The target was a YbhB/YbcL family Raf kinase inhibitor-like protein.

Target sequence: MDLEIGSVFHNGEYIPVEFTCDGENVNPPIFIGHIDPEVKSLVIIMDDPDAPGGTFTHWIAWNIPPLGEIPKGVPKQPEVDAPVHVIQGRNDFGMVGYGGPCPPRGHGIHHYHFKVYGLDTTLNLRPGSGRRELEEAMKGHVVQWGELVGLYRRD

Starting minibinder sequence: MREISEEKFLSFIEWLKEKGASNAKIYEFGYFYHTVIVRGADADDDEEGKEIKEEFFKEYDKFLESQ

Folding the sequences together gives this model.
Amino acid sequence: MDLEIGSVFHNGEYIPVEFTCDGENVNPPIFIGHIDPEVKSLVIIMDDPDAPGGTFTHWIAWNIPPLGEIPKGVPKQPEVDAPVHVIQGRNDFGMVGYGGPCPPRGHGIHHYHFKVYGLDTTLNLRPGSGRRELEEAMKGHVVQWGELVGLYRRD
Amino acid sequence: MREISEEKFLSFIEWLKEKGASNAKIYEFGYFYHTVIVRGADADDDEEGKEIKEEFFKEYDKFLESQ
């Protein structure tokens, strides 16, 4: 079966303000269940398909150890050694690392997809790369995946 | 709408950070840039969109003058 993805909010619930541009704007903890032994690394891609003008990418990171958790508040930099070893890329805010929900006020509820992929390899991709490069590097290596959907709106 | 290259936009964001702009403003401007300027979404749907558009270009023009 695919990966089971959780956080401090349930699938289909609102994302706490702490993890949004209205709060501290740090990533929530991500809990990953059912990781197969063949998985060598994880990738996370967080995006919002409801954004004006098309899907907006909030977070991309790769070479994450295949452990059961990505901790809250990963430093926003291309290479991170603590609290976990991870490589991060450029989001659609134009910055490296996590950028939380920041939908236009009055546009209603947006759906934020935290997609986690289990790969059979690590990736040789430059830190700070974009989503297109990450998806290209992932081709042929995905053996598991799962997602968690959180909601957010601003009034 | 004025076209702003990604390279120029990233320089603008770094300039804003150096001037002490809040986290919220930085992310609002990033969202505006990518949804409105890059992708052509309509910014004039409501008063908040118009205000962000006005604030963005006001600060962007200051950035250009400082370069």
């Amino acid at each position: 079966m695919d990966l089971e993805i959780g956080s401090v909010f349930h699938n289909g619930e609102y994302i706490p303000v702490e993890f949004t541009c209205d709060g501290e704007n740090v990533n929530p903890p991500i809990f990953i269940g059912h990781i197969d032994p063949e998985v060598k690394s994880l990738v996370i891609i967080m995006d919002d398909p409801d954004a004006p003008g098309g899907t907006f990418t909030h977070w991309i990171a790769w070479n994450i150890p295949p452990l059961g958790e990505i901790p809250k508040g990963v430093p926003k930099q291309p290479e991170v050694d603590a609290p976990v070893h991870v490589i991060q890329g450029r989001n659609d805010f134009g910055m490296v690392g996590y950028g939380g929900p920041c939908p236009p006020r009055g546009h209603g509820i947006h759906h934020y997809h935290f997609k986690v992929y289990g790969l059979d390899t690590t990736l040789n991709l430059r830190p700070g790369s974009g989503r297109r490069e990450l998806e290209e590097a992932m081709k042929g290596h995905v053996v598991q995946w799962g997602e968690l959907v959180g909601l957010y709106r601003r009034d | 709408m004025r076209e702003i290259s990604e390279e120029k936009f990233l320089s603008f964001i770094e300039w804003l950070k150096e001037k002490g702009a809040s986290n919220a403003k930085i992310y609002e401007f990033g969202y505006f840039y990518h949804t409105v300027i890059v992708r052509g979404a309509d910014a004039d749907d409501d008063e908040e969109g118009k205000e962000i558009k006005e604030e963005f270009f006001k600060e962007y023009d200051k950035f250009l003058e400082s370069q």

Every structure and binding outcome here was computed from models of the interface rather than measured.

## Candidate 1: R39F

R39F, in binder helix 2, left predicted binding about the same and was not kept. Arg39 had formed a salt bridge with target Asp92 and hydrogen bonds to the backbone of target Gly54 and Thr55. Phenylalanine retained only the contact with target Gly53, suggesting that those polar interactions were dispensable here.

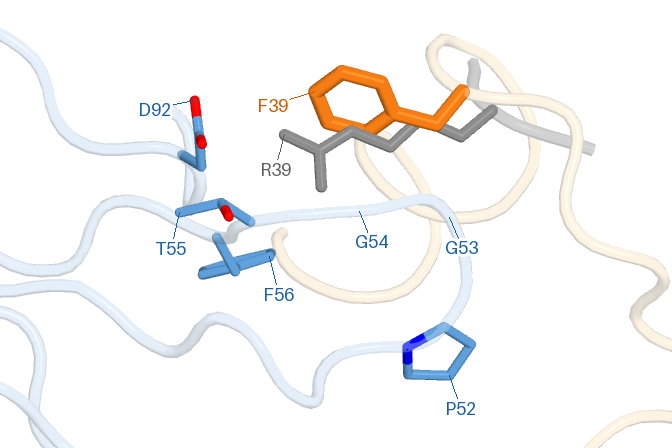
R39F near target Gly53, Gly54, Thr55 and Asp92, with the old side chain gray, the new one orange and target residues blue. Dashes in these pictures mark polar contacts in a single prediction; the description keeps to bonds found in a majority of the models.

## Candidate 2: Y31P/E48R

Y31P/E48R gave a poorer predicted binder and was dropped. Binder Tyr31, in helix 2, had rested against target Pro52, Phe56, Phe93 and Pro104, while Glu48, in helix 3, paired with target Arg105. The variant could not be placed reliably. Proline may have disrupted the helix, or arginine repelled Arg105, but the effects were not separated.

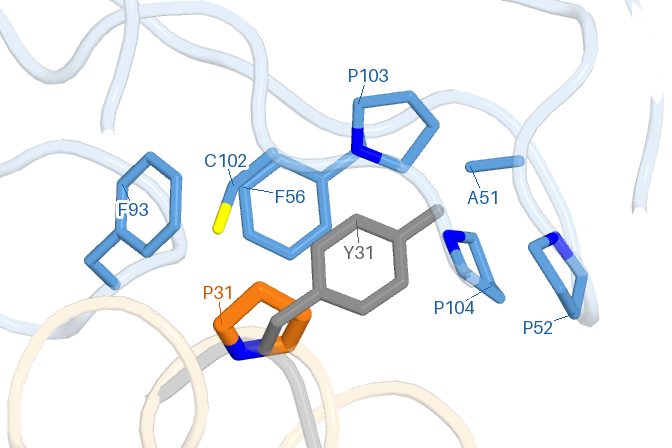
Y31P, laid onto the earlier design's pose, near target Pro52, Phe56, Phe93 and Pro104.

## Candidate 3: E48Q

E48Q made a comparable predicted binder, so the starting sequence remained the working design. Glutamine still touched target Arg105 but lost the salt bridge and the hydrogen bond to its backbone. The charge pair apparently added little, as is common where water competes for charged groups.

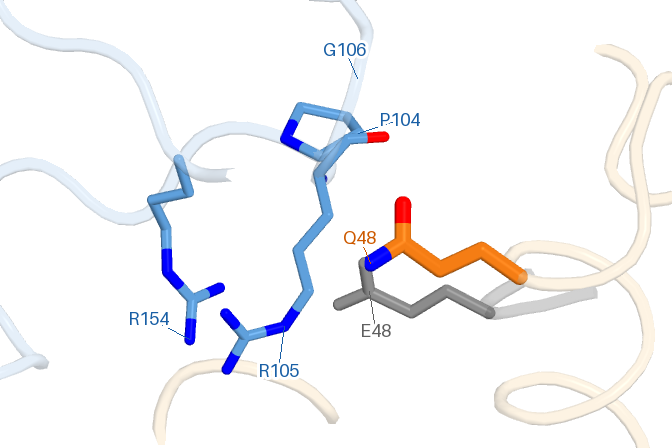
E48Q beside target Pro104 and Arg105.

## Candidate 4: Y27W/R39L

A poorer predicted binder came from Y27W/R39L, both in helix 2, and neither was kept. Binder Tyr27 had lain against target Asn25, Phe93, Met95 and Gly99. Tryptophan may have been too bulky there, and leucine could not reproduce Arg39's polar bonds, but no dependable complex was available to show which mattered.

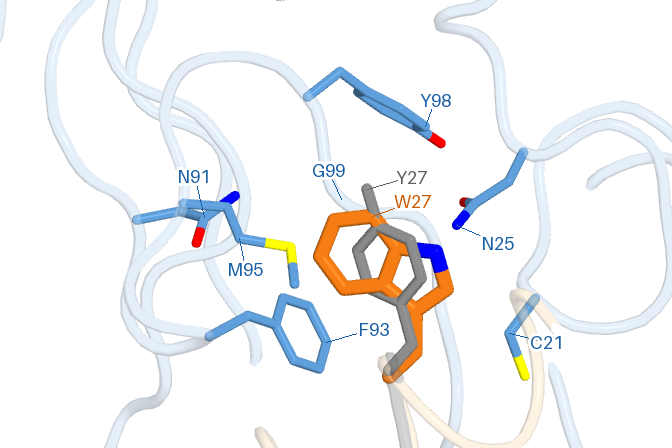
Y27W among target Asn25, Phe93, Met95 and Gly99.

## Candidate 5: Y31N/E48I

Y31N/E48I was a poorer predicted binder and was set aside. Its placement on the target was uncertain. Small, polar asparagine probably could not cover the proline and phenylalanine surface beneath binder Tyr31, although isoleucine, which cannot pair with target Arg105, may have contributed.

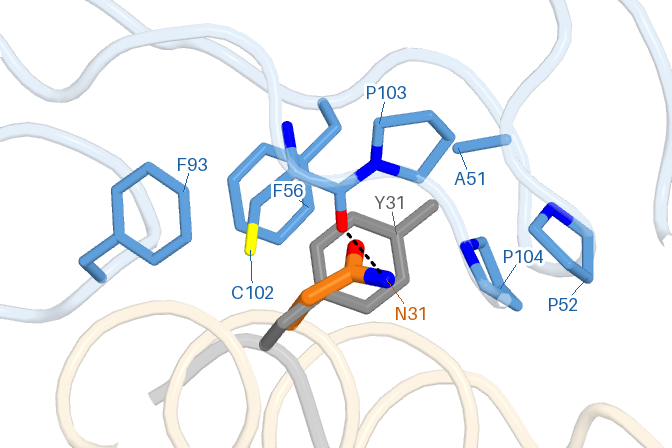
Y31N facing target Pro52, Phe56, Phe93 and Pro104.

## Candidate 6: Y27F/E28L/R39K

With Y27F/E28L/R39K, the design became a poorer predicted binder, and the mutations were discarded. They removed binder Tyr27's hydroxyl, eliminated the charge that paired Glu28 with target Arg154, and shortened the basic side chain at 39. Without a reliable binding arrangement, the loss could not be traced to any one of these helix 2 changes.

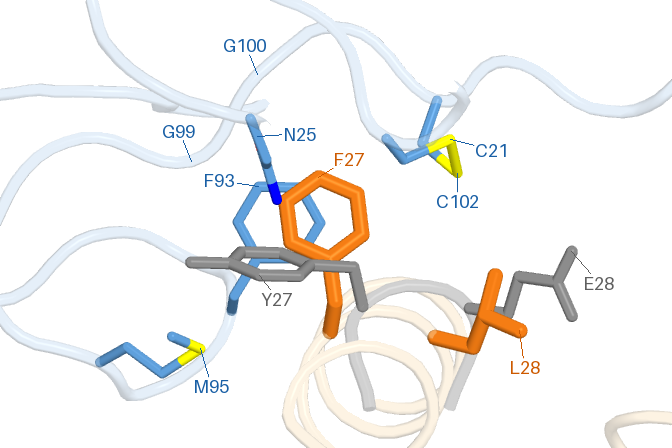
Y27F/E28L with target Cys21, Asn25, Phe93 and Met95.

## Candidate 7: E48W

E48W produced a better predicted binder and became the working design. Tryptophan gave up glutamate's polar bonds to target Arg105 and lay against both Pro104 and Arg105, whose ring and long side chain plausibly suited a broad aromatic face. Binder Glu28 took over the salt bridge to Arg105, and binder Tyr27 gained contact with target Cys21.

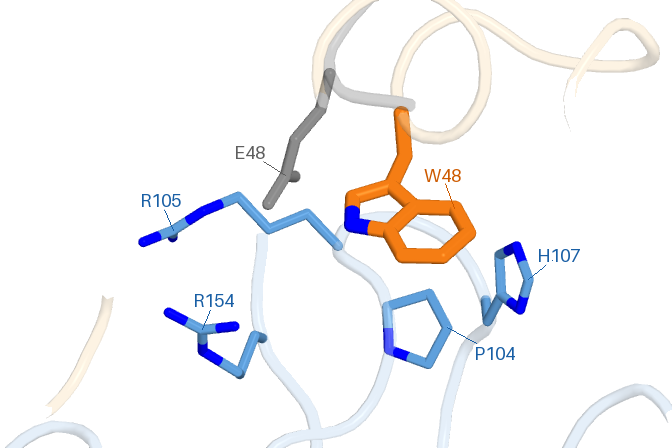
E48W near target Pro104, Arg105 and Arg154.

## Candidate 8: T35Q

Adding T35Q in helix 2 made a better predicted binder, which was carried forward. Like threonine, glutamine touched target Phe56, but it also hydrogen bonded to the backbone of target Pro52 and Gly54. Its longer reach to this loop probably outweighed the packing lost by neighbouring binder residues.

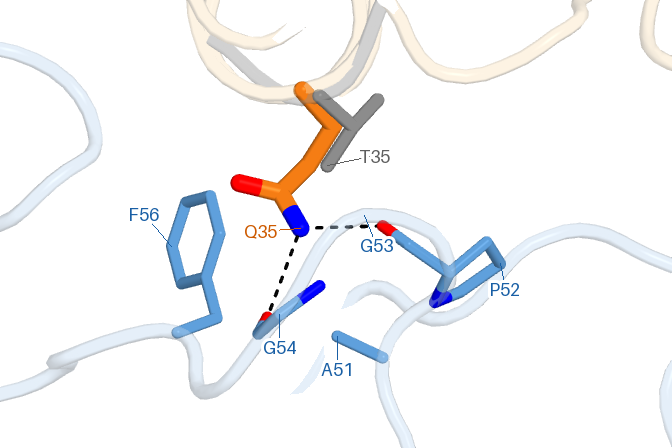
T35Q beside target Pro52, Gly54 and Phe56.

## Candidate 9: Y31E

Y31E was rejected as a far poorer predicted binder. Tyrosine had covered target Phe56, Phe93 and Pro104, and with glutamate no convincing complex emerged. This single mutation suggested that the nonpolar patch could not tolerate trading a ring for a charge.

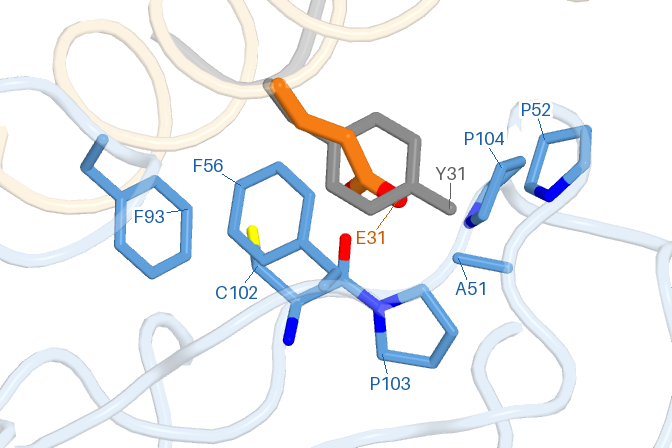
Y31E among target Phe56, Phe93 and Pro104.

## Candidate 10: A24K

A24K, early in helix 2, yielded a far poorer predicted binder and was not retained. Alanine had only grazed target Cys21 and Cys102. The lysine variant had no trustworthy placement, so crowding in this design was only a possible explanation.

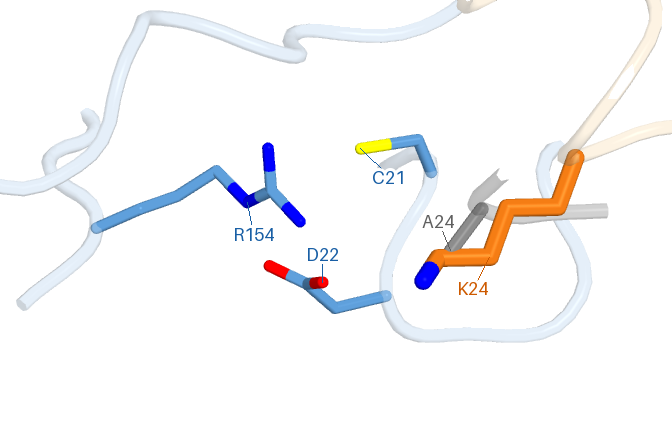
A24K near target Cys21, Asp22 and Arg154.

## Candidate 11: W48Y

Predicted binding held steady with W48Y, and the working design kept Trp48. Tyrosine met the same target residues, Pro104 and Arg105, while binder Ala24 gained a backbone hydrogen bond with target Cys21. Either aromatic ring seemed adequate at 48.

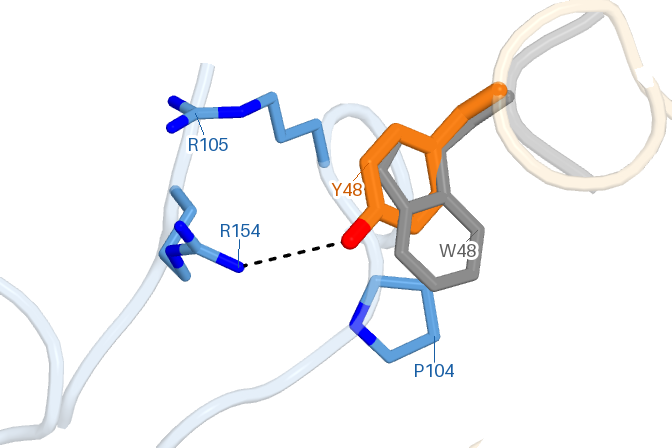
W48Y beside target Pro104 and Arg105.

## Candidate 12: F9L/N23Q/Y31W

F9L/N23Q/Y31W was a far poorer predicted binder and went no further. In binder helix 1, Leu9 lost a faint contact with target Phe93, while Gln23 in helix 2 gained hydrogen bonds to target Gly23 and Asn25. Binder Trp31 kept target Phe56 and bonded to the Pro52 backbone, but left Phe93 and Pro104. Binder Glu28 also lost its salt bridge with target Arg154. The new bonds apparently did not offset these losses, though no mutation was isolated.

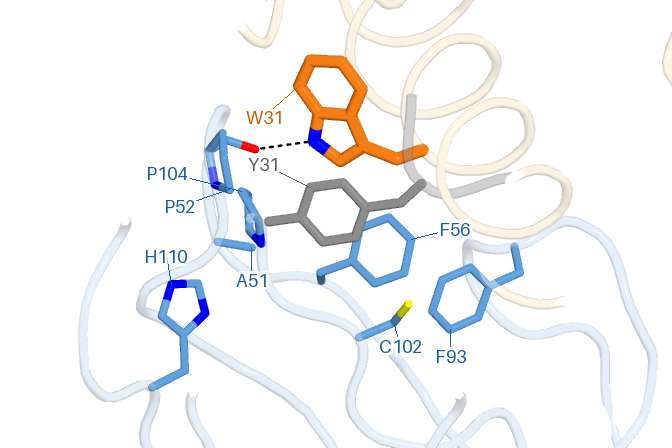
Y31W with target Pro52, Phe56, Phe93 and Pro104.

## Candidate 13: I26V/Y27M

The helix 2 pair I26V/Y27M gave a better predicted binder and became the working design. Valine lost a marginal contact with target Met95. Binder Met27 also left Met95, but kept target Cys21, Asn25 and Phe93 and added Gly99, Gly100 and Cys102. A flexible chain may have followed this surface better than a rigid ring, although the credit belonged to the pair.

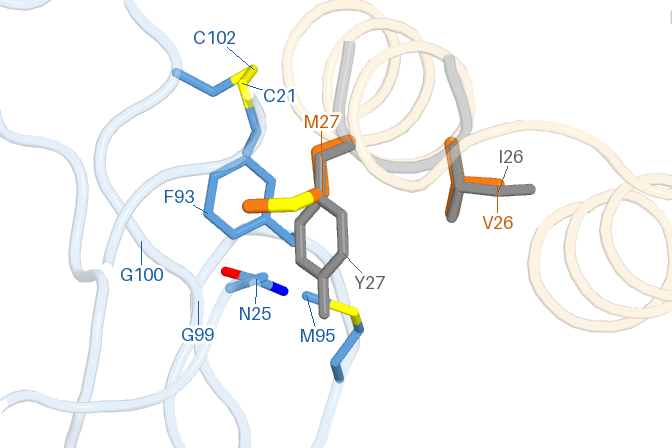
I26V/Y27M near target Cys21, Phe93, Met95, Gly100 and Cys102.

## Candidate 14: Q35Y

Q35Y made a far poorer predicted binder, so Gln35 stayed. Tyrosine touched target Pro52 and Gly53 but gave up the backbone hydrogen bonds and the Phe56 contact. Binder Glu28 and His34 also lost polar bonds to target Arg105 and Asp92, respectively. Position 35 seemed to reward a well-placed amide more than bulk.

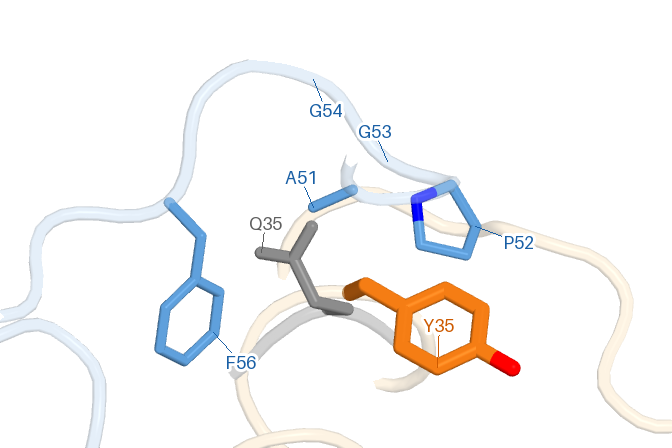
Q35Y beside target Pro52, Gly53, Gly54 and Phe56.

## Candidate 15: A24K

On the current working design, A24K gave a similar predicted binder and was not adopted. Lysine exchanged alanine's contact with target Cys21 for a salt bridge to Asp22, perhaps offset by repulsion from target Arg105 and Arg154. The large penalty of candidate 10 had vanished, suggesting that I26V/Y27M had changed what position 24 could accommodate.

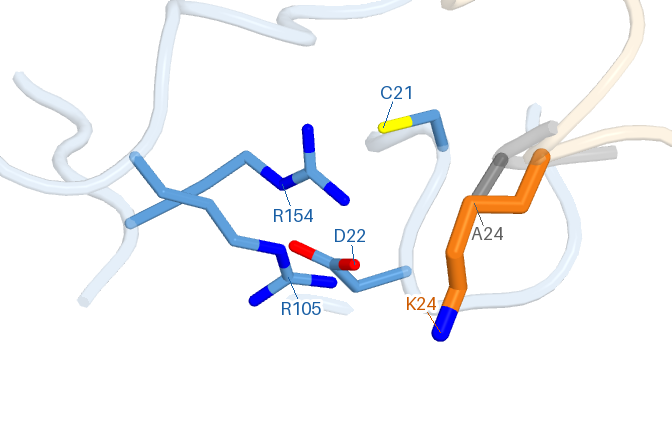
A24K among target Cys21, Asp22, Arg105 and Arg154.

## Candidate 16: K25T

K25T made no appreciable difference to predicted binding and was left out. Neither side chain at this helix 2 position engaged the target consistently, which probably explained the indifference.

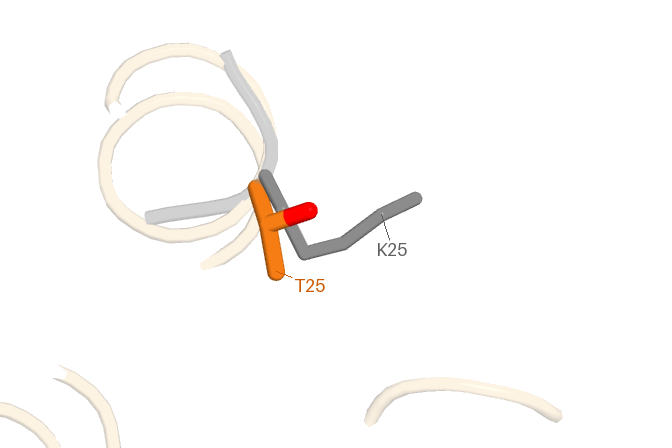
K25T, with no target residue close enough to be drawn.

## Candidate 17: A21F/A24K/A41Y

A21F/A24K/A41Y resulted in a better predicted binder, and all three mutations were kept. In the binder's loops, Phe21 made no lasting target contact, whereas Tyr41 covered target Pro52 and Gly53, where alanine had only brushed Gly53. Binder Lys24 touched target Cys21 and paired with Asp22, still near Arg105 and Arg154. Binder Glu28 and Trp48 lost their interactions with Arg105. Since A24K alone had been neutral, Tyr41 was a plausible but unproven source of the gain.

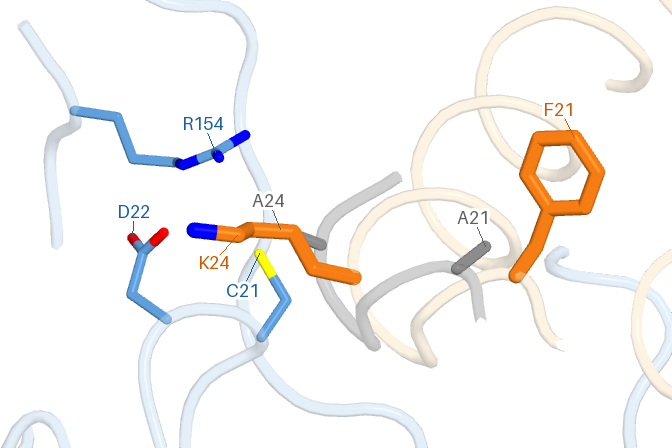
A21F/A24K with target Cys21, Asp22 and Arg154.

## Candidate 18: V26I/A43W

V26I/A43W was neither a better nor a poorer predicted binder, and the working design stood. Binder Trp43 reached from a previously unengaged loop position to target Pro52, Pro104 and His107, while Ile26 met target Met95 more loosely than valine had. The contacts did not explain why the added packing brought no benefit.

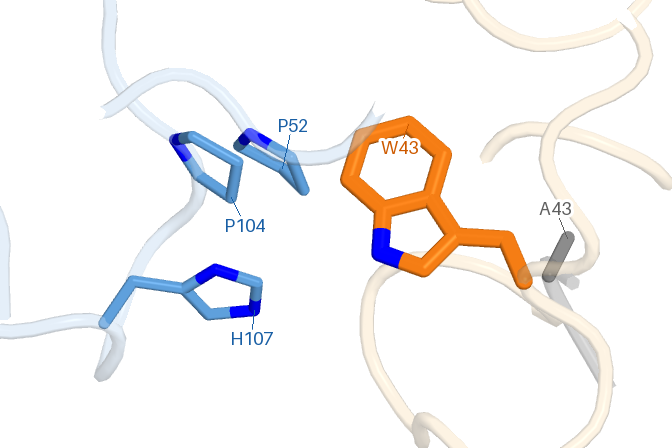
A43W near target Pro52, Pro104 and His107.

## Candidate 19: M27I

M27I led to a far poorer predicted binder and was discarded. Methionine had spanned target Cys21, Asn25, Phe93, Gly99, Gly100 and Cys102, whereas the isoleucine variant could not be positioned with confidence. Being hydrophobic was apparently insufficient, perhaps because isoleucine is shorter and branches close to the backbone.

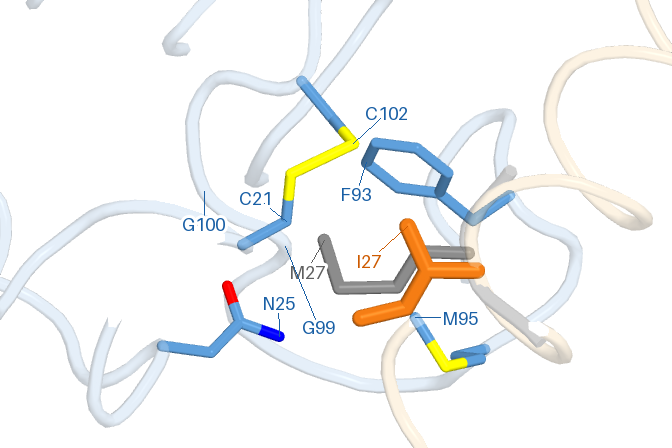
M27I among target Cys21, Asn25, Phe93, Gly99 and Cys102.

## What the predictions favored

Candidate 17 was the best design overall and a far better predicted binder than the start. It carried A21F/A24K/I26V/Y27M/T35Q/A41Y/E48W, and its interface was modelled with confidence.

Final sequence: MREISEEKFLSFIEWLKEKGFSNKKVMEFGYFYHQVIVRGYDADDDEWGKEIKEEFFKEYDKFLESQ

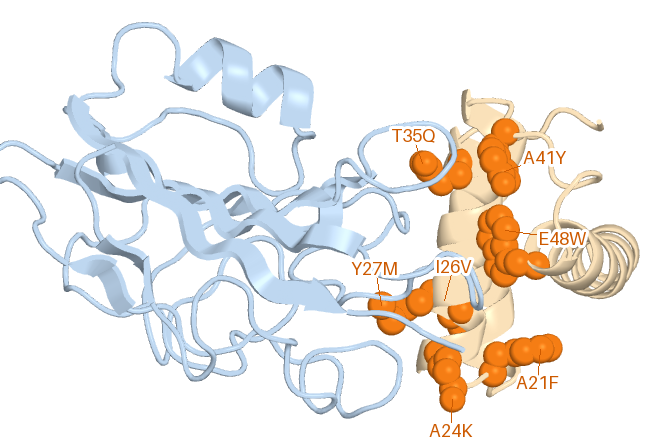
The whole final complex, with the target pale blue, the binder pale orange and side chains that differ from the start as orange spheres.

The predictions favored an interface centred on binder helix 2. Position 27 suited a flexible, unbranched methionine among target Cys21, Phe93 and Cys102. Position 31 suited tyrosine over target Pro52, Phe56, Phe93 and Pro104, and position 35 a glutamine able to bond to the backbone of target Pro52 and Gly54. In helix 3, they favored tryptophan or tyrosine at 48 against target Pro104.

Around that centre, binder Glu28 paired with target Arg154, His34 bonded to target Asp92, and Tyr41 covered target Pro52 and Gly53, although none was tested alone. Salt bridges were an unreliable guide: removing those at binder positions 39 and 48, or adding one at 24, could leave predicted binding unchanged.

The predictions argued against isoleucine at 27, tyrosine at 35 and glutamate at 31. Every other replacement of Tyr31 also fared worse, though alongside other mutations. Lysine at 24 called for caution, since it was tolerated only once I26V/Y27M was in place.